User: The target is a bacterial glutaredoxin.

Target sequence: MTVKVYSTKTCPWCVKVKEYLDSLHVAFDEVDVSADREAAMELVKKTKQMGVPVTQIEDRFIVGYDPGSLETCLREAGLL

Starting nanobody, numbered sequentially: QVQLVESGGGSAQPGGSLRLSCAVSGSDFRVLAAGWFRQAPGKQRELVARISRRDGIINYADSVKGRFTISRDNGWNTVYLQSNSLKPEDSAVYYCNVIAELLGLHLVRKYWGQGTQVTVSS

Computed backbone of the complex, before any changes:
Amino acid sequence: MTVKVYSTKTCPWCVKVKEYLDSLHVAFDEVDVSADREAAMELVKKTKQMGVPVTQIEDRFIVGYDPGSLETCLREAGLL
Amino acid sequence: QVQLVESGGGSAQPGGSLRLSCAVSGSDFRVLAAGWFRQAPGKQRELVARISRRDGIINYADSVKGRFTISRDNGWNTVYLQSNSLKPEDSAVYYCNVIAELLGLHLVRKYWGQGTQVTVSS
């Protein structure tokens, strides 16, 4: 499983999440929800809201810029 | 869906001890990590202690190492902070924090308690 960051092109907090993951040397895929309707629908279904950033680590979803939850889930997945 | 209630705060003399407790309740969740933060007037909130479920790794702020001990029961229904050798600079509102997964959605969120005041006489 990989790490995905659901984002848009003009999202400052998405930049913060990506910078955080980069600082930990964690590889991730970006999913632009403004360009991918299925991804946007899955985001709403899984998180019950439409906002970005959302980070998926394995089967888990973390909403917003939340370094504590991100680190916890990355360690659980063996990516740190 | 997850609720945290702190208790055990109050007043202490320098050198004294307090045991803080955090009751974790709710349905269909799993605690992944728990911790204690504190905020004194005019200061930013700071991490005091944190414990991770998977590997049991514990982190303490330098200012409390050797004096404070974080622990939890086997079910992660209660998280504790044993605060020994208290100093006036430990005076603050102490907040319990957990990172928990909501099992039905696999949604991981951070949860906070309302806080409990600790006051150490000067």
């Amino acid at each position: 499983m990989t790490v995905k960051v659901y984002s848009t092109k003009t999202c400052p907090w998405c930049v913060k999440v990506k910078e955080y993951l980069d600082s930990l040397h964690v590889a991730f895929d970006e999913v632009d929800v403004s360009a991918d309707r299925e991804a946007a629908m899955e985001l709403v279904k899984k998180t019950k809201q439409m906002g970005v950033p959302v980070t998926q680590i394995e089967d888990r979803f973390i909403v917003g810029y939340d370094p504590g939850s991100l680190e916890t889930c990355l360690r659980e997945a063996g990516l740190l | 869906q997850v609720q945290l209630v702190e208790s055990g705060g109050g007043s202490a003399q320098p050198g004294g001890s307090l045991r803080l407790s955090c009751a974790v309740s709710g349905s269909d969740f799993r605690v992944l990590a728990a911790g204690w933060f504190r905020q004194a007037p005019g200061k930013q909130r700071e991490l005091v202690a944190r414990i991770s479920r998977r590997d049991g790794i514990i982190n303490y702020a330098d200012s409390v190492k050797g004096r404070f001990t974080i622990s939890r029961d086997n079910g992660w229904n209660t998280v504790y902070l044993q605060s020994n050798s208290l100093k006036p600079e430990d005076s603050a509102v102490y907040y319990c924090n957990v990172i928990a997964e909501l099992l039905g959605l696999h949604l991981v969120r951070k949860y906070w308690g309302q806080g409990t005041q600790v006051t150490v006489s000067s």

Expert: Every structure and binding outcome here is computed rather than measured.

User: Is L32Q with I99N bad news for the binder?

Expert: Yes, predicted binding suffers against the reference, the best design so far, which remains the starting sequence. In CDR1, Q32 keeps the leucine's contact with target T72 but loses R60. In CDR3, N99 trades packing against target G68, S69 and T72 for hydrogen bonds to D66 and S69. Lost packing may outweigh the polar gains, but neither mutation is isolated.

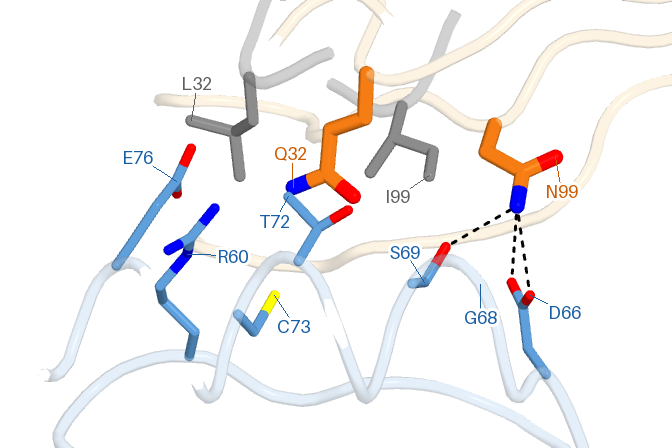
L32Q and I99N near target R60, D66, S69 and T72, with old side chains gray, new ones orange and target residues blue. Throughout, dashed lines are the polar contacts of just the one model drawn; the discussion ignores those that don't recur across predictions.

User: True or false: V108E would cost the binder some binding.

Expert: True, predicted binding falls sharply, and no reliable complex emerges. Binder V108, in CDR3, rests against target R60 and C73 while its backbone hydrogen-bonds to that of strand residue F61. A charge is probably hard to bury there.

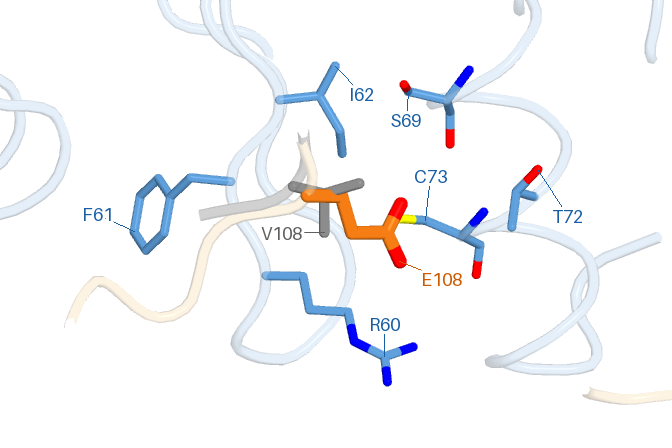
V108E overlaid on the reference pose, near target R60, F61 and C73.

User: If the binder carried E101W, would binding get stronger?

Expert: No, predicted binding stays about the same, so the reference stands. E101, in CDR3, forms a salt bridge with target R60. Tryptophan instead lies against D59 and R60, and binder H106 gains a hydrogen bond to the D59 backbone, which may compensate.

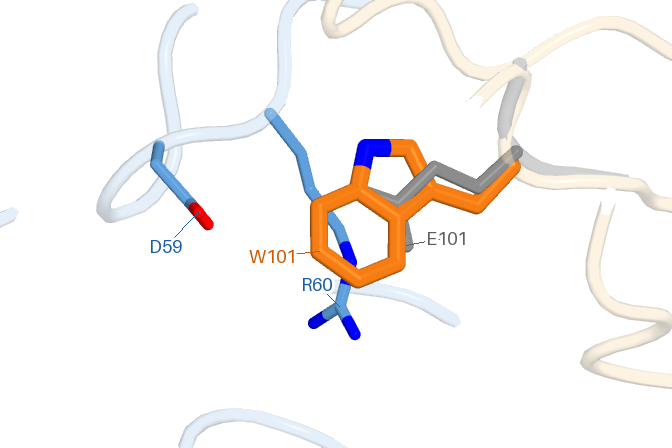
E101W beside target D59 and R60.

User: Does R50F undermine what the reference does well?

Expert: No, it keeps pace in the predictions, without replacing the reference. Binder R50, in CDR2, hydrogen-bonds to target T72, whereas phenylalanine only grazes it. That bond appears dispensable.

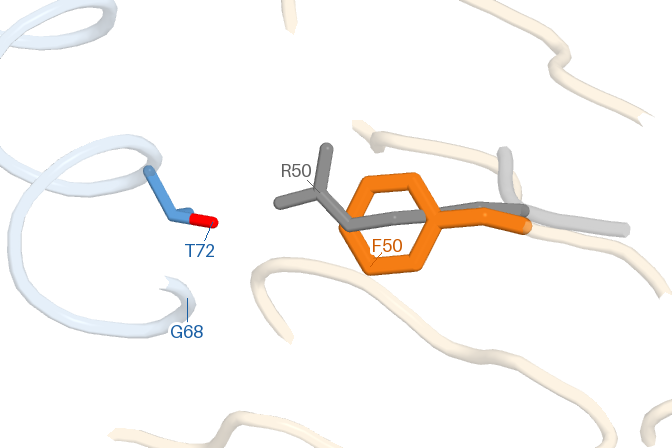
R50F near target G68 and T72.

User: Does the variant with L32M, L107I and V108T enhance binding?

Expert: No, it greatly reduces predicted binding, leaving no trustworthy pose. In the reference, L32 contacts target R60 and T72, L107 sits against T47 and F61, and V108 lies along the strand. Reshaping CDR3 or adding a hydroxyl there could spoil the fit, but the effects are inseparable.

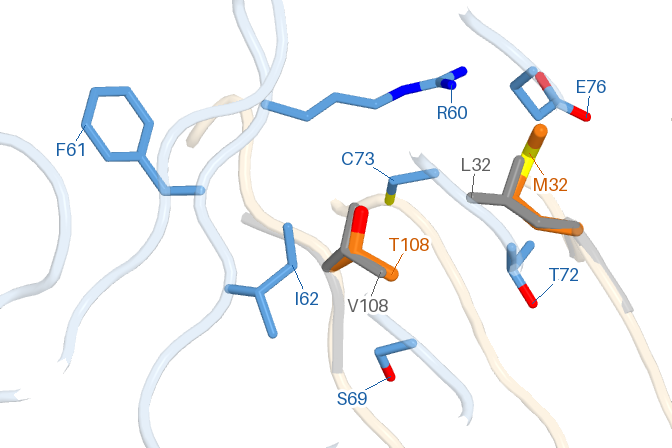
V108T and L32M overlaid on the reference pose, near target R60, F61, T72 and C73.

User: I99V, E101L and V108F: keep or toss?

Expert: Toss; predicted binding is far worse, with no dependable placement. The mutations trim a side chain facing the target helix at S69, remove the charge paired with target R60, and put a ring where valine fits. Crowding at binder position 108 is one possible cause.

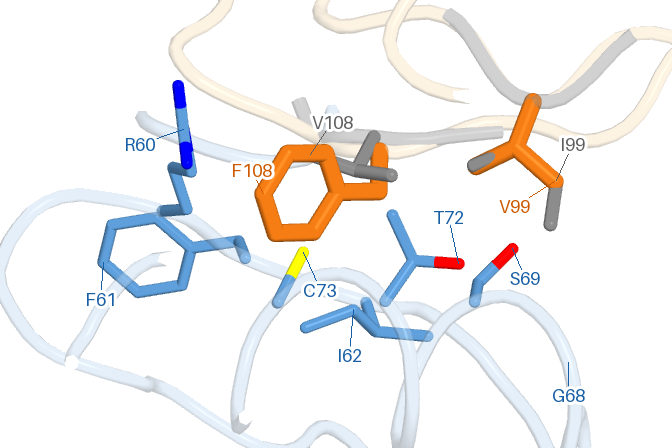
V108F and I99V overlaid on the reference pose, near target F61, S69, T72 and C73.

User: Is I99L with K110E bad news for binding?

Expert: Yes, predicted binding suffers badly, and the model cannot settle on a complex. Binder K110, in CDR3, forms a salt bridge with target D66, which glutamate would be expected to repel. Leucine's different branching at 99 may also fit the helix poorly.

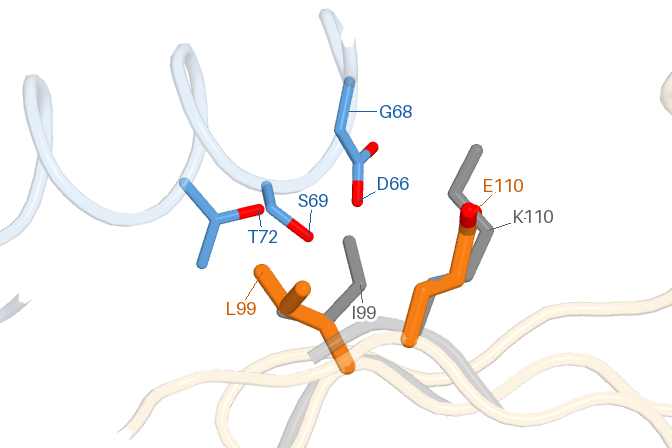
I99L and K110E overlaid on the reference pose, near target D66, S69 and T72.

User: True or false: I99V alone would cost some binding.

Expert: True, predicted binding drops. Valine still reaches target S69 and T72 but loses G68, suggesting that it offers less packing with nothing in exchange.

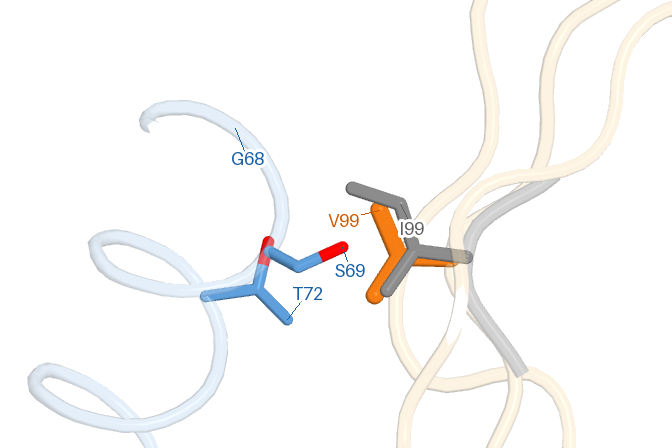
I99V beside target G68, S69 and T72.

User: If the binder carried I99T, would binding get stronger?

Expert: Yes, it is predicted to, and this becomes the reference. Threonine only brushes target D66 and S69, and binder L32 and R50 lose their contacts with T72, but binder V108 gains a backbone hydrogen bond to target V63. Threonine is about valine's size, so its hydroxyl may be what favors this closer strand pairing.

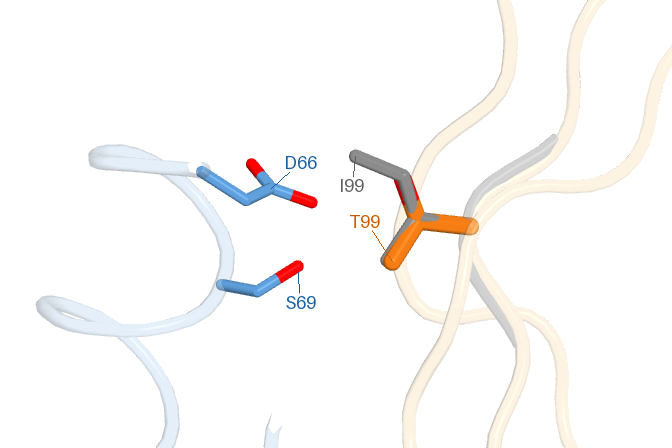
I99T near target D66 and S69, with the previous binder overlaid on the variant's pose.

User: Do R54V, T99A and V108A undermine the reference?

Expert: Yes, predicted binding is far worse and the pose shifts. V54, in CDR2, still meets target T72 and R75, A99 still skims D66 and S69, and A108 keeps the backbone bonds and the contact with I62. Smaller side chains may fill the interface less well, but the contacts do not explain the drop.

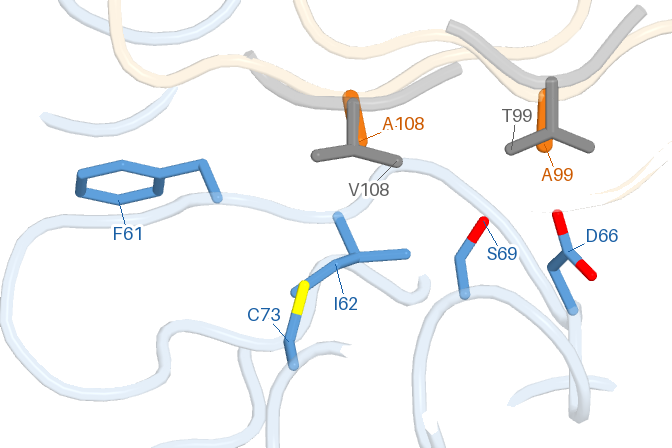
V108A and T99A near target F61, I62, D66 and S69.

User: Does the variant with R50N and S52N enhance binding?

Expert: Yes, predicted binding improves, making this the reference. In CDR2, position 50 gives up its faint contact with target G68, while N52 lightly touches G68 and T72, where serine had no stable contact. Such small changes do not clearly explain the gain.

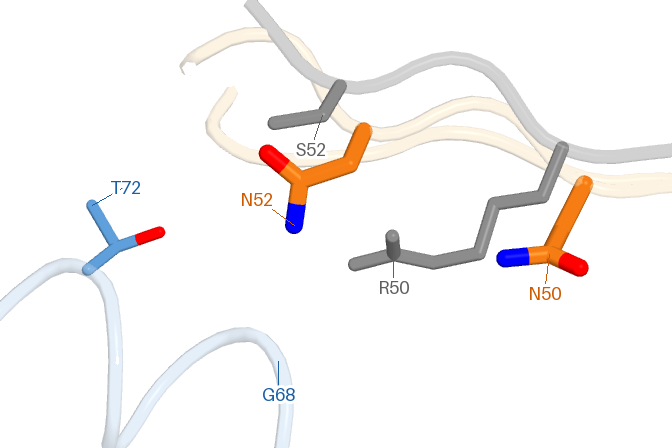
S52N and R50N near target G68 and T72.

User: T99F and E101D: keep or toss?

Expert: Toss; predicted binding worsens greatly, with no credible pose. In the current reference, T99 hydrogen-bonds to target D66, which a bulky phenylalanine side chain cannot do. Aspartate keeps the charge facing target R60 but shortens its reach. Either could contribute.

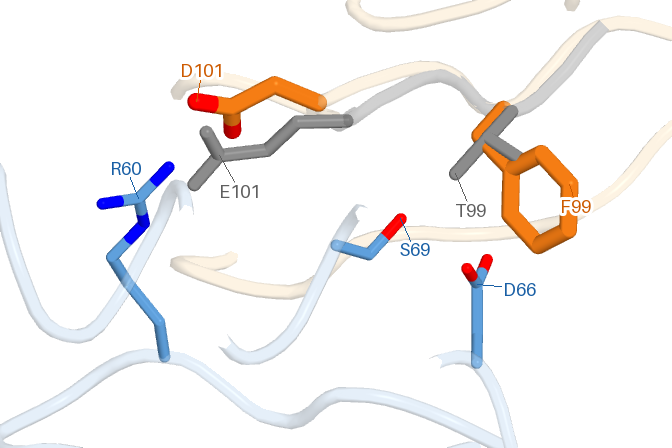
T99F and E101D overlaid on the reference pose, near target R60, D66 and S69.

User: Are A33V, I57R and T99F bad news together?

Expert: Yes, predicted binding collapses, and the binder's position is uncertain. Neither A33 in CDR1 nor I57 in CDR2 steadily touches the target in the reference. Suspicion falls on T99F, shared with the previous variant, which again removes the hydrogen bond to target D66.

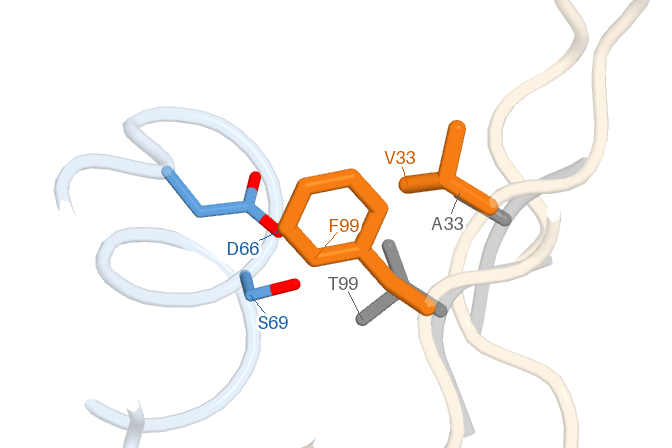
T99F and A33V overlaid on the reference pose, near target D66 and S69.

User: True or false: L107V with V108T would cost some binding.

Expert: True, much predicted binding is lost, with no reliable arrangement. Valine shortens the side chain lying against target T47 and F61, while threonine brings polarity next to I62. Both may weaken the nonpolar packing around the paired strands.

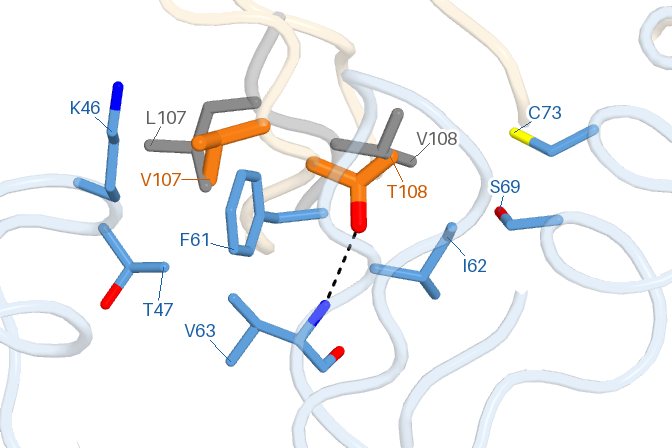
V108T and L107V near target T47, F61, I62 and V63.

User: If the binder carried R30Y, R54K and T99N, would binding get stronger?

Expert: No, it is predicted to weaken greatly. In CDR1, Y30 escapes arginine's proximity to the positive target R60 but loses its salt bridge with E76. K54 moves from target T72 and R75 to E76. N99 hydrogen-bonds to target D66 and S69, while binder K110 loses its salt bridge with D66. The lost charge pairs may explain the decline.

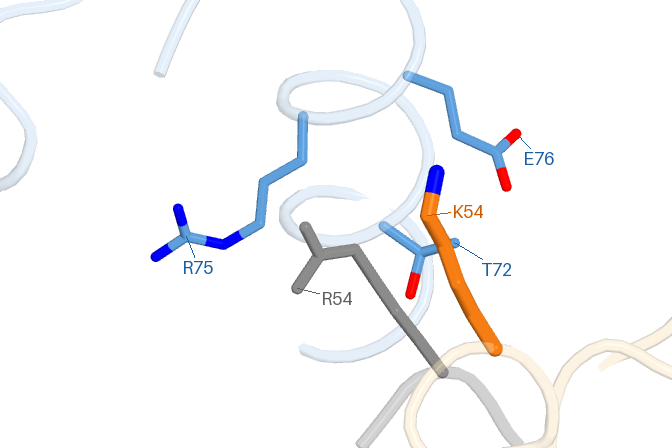
R54K near target T72, R75 and E76.

User: Do A33V, I57R and E101D undermine the reference?

Expert: No, they build on it in the predictions, and this becomes the reference. Previously out of contact, position 33 now nestles against target D66, G68 and S69, and position 57 forms a salt bridge with E71. D101 preserves the bridge to target R60, though it sits near the negative E76. The added contacts plausibly help, but no mutation earns individual credit. Each appeared earlier alongside T99F, further implicating that phenylalanine.

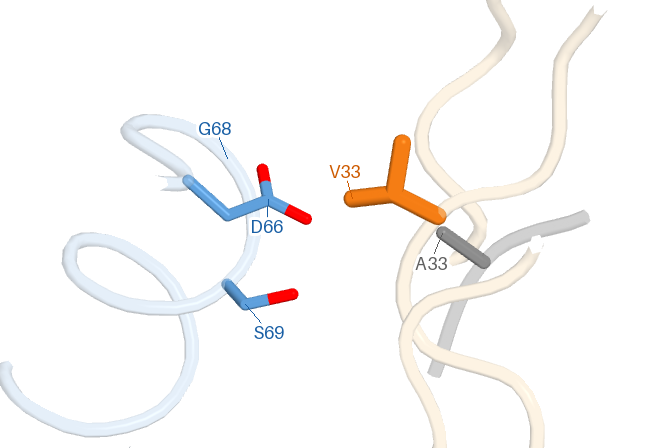
A33V beside target D66, G68 and S69.

User: Does the L32H variant enhance binding?

Expert: No, predicted binding is essentially unaltered, and the reference stays. Histidine keeps leucine's contact with target S69, hydrogen-bonds to it and also reaches T72. The cost of shielding a polar ring from water may offset those additions.

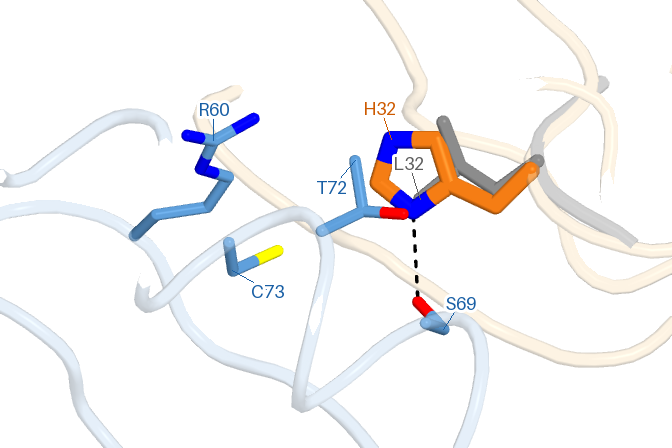
L32H near target R60, S69 and T72.

User: L107G: keep or toss?

Expert: Toss; predicted binding is far worse, with no convincing complex. Glycine removes the side chain covering target T47 and F61 and may loosen CDR3 where it pairs with the target strand.

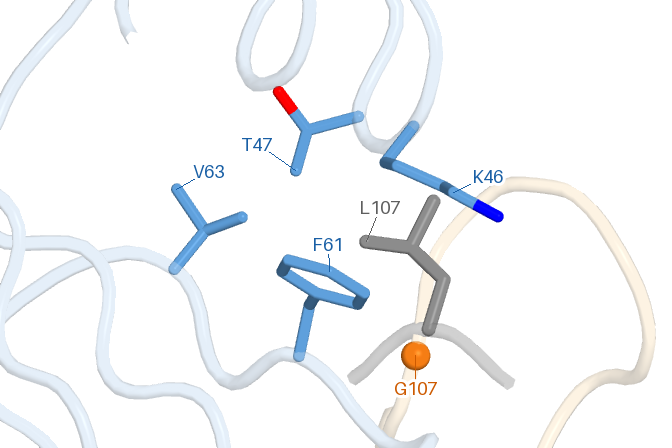
L107G near target K46, T47, F61 and V63.

User: Is N52G with D101Q bad news for binding?

Expert: Yes, predicted binding falls steeply, and no pose is dependable. Glycine removes light contacts with target G68 and T72, and glutamine cannot form the salt bridge with R60. Uncharged tryptophan was tolerated at 101 earlier, so lost charge may not be the whole explanation.

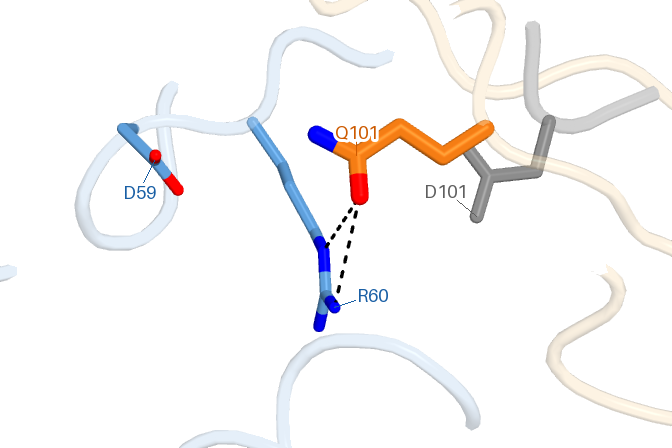
D101Q near target D59 and R60.

User: Which design comes out best, and what does this target want?

Expert: The best carries A33V, R50N, S52N, I57R, I99T and E101D. It is predicted to bind far better than the start, with a confidently modelled interface.

Final sequence: QVQLVESGGGSAQPGGSLRLSCAVSGSDFRVLVAGWFRQAPGKQRELVANINRRDGRINYADSVKGRFTISRDNGWNTVYLQSNSLKPEDSAVYYCNVTADLLGLHLVRKYWGQGTQVTVSS

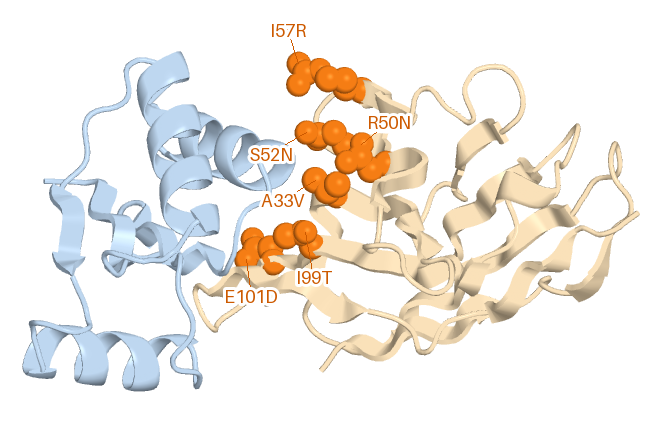
The final complex, with the target pale blue, the binder pale orange and side chains that differ from the start as orange spheres.

The predictions favor a CDR3 that pairs with the target strand, binder H106 bonding backbone to backbone with F61, and V108 with F61 and V63. They favor leucine at 107 against target T47 and F61, and valine at 108 against R60 and I62. Every variant changing either fares far worse, though only V108E and L107G isolate the effect.

At binder position 99, they favor small, polar threonine beside target D66 and S69, with V33 packing nearby. Around the edge, the best design pairs binder R54 and R57 with target E71, R30 with E76, and D101 with R60. Binder positions 32 and 50 appear more forgiving.

The predictions argue against charge at 108, glycine at 107 and valine at 99. Less certainly, since other mutations accompany them, they also disfavor phenylalanine or asparagine at 99 and glutamate at 110, near the target's D66.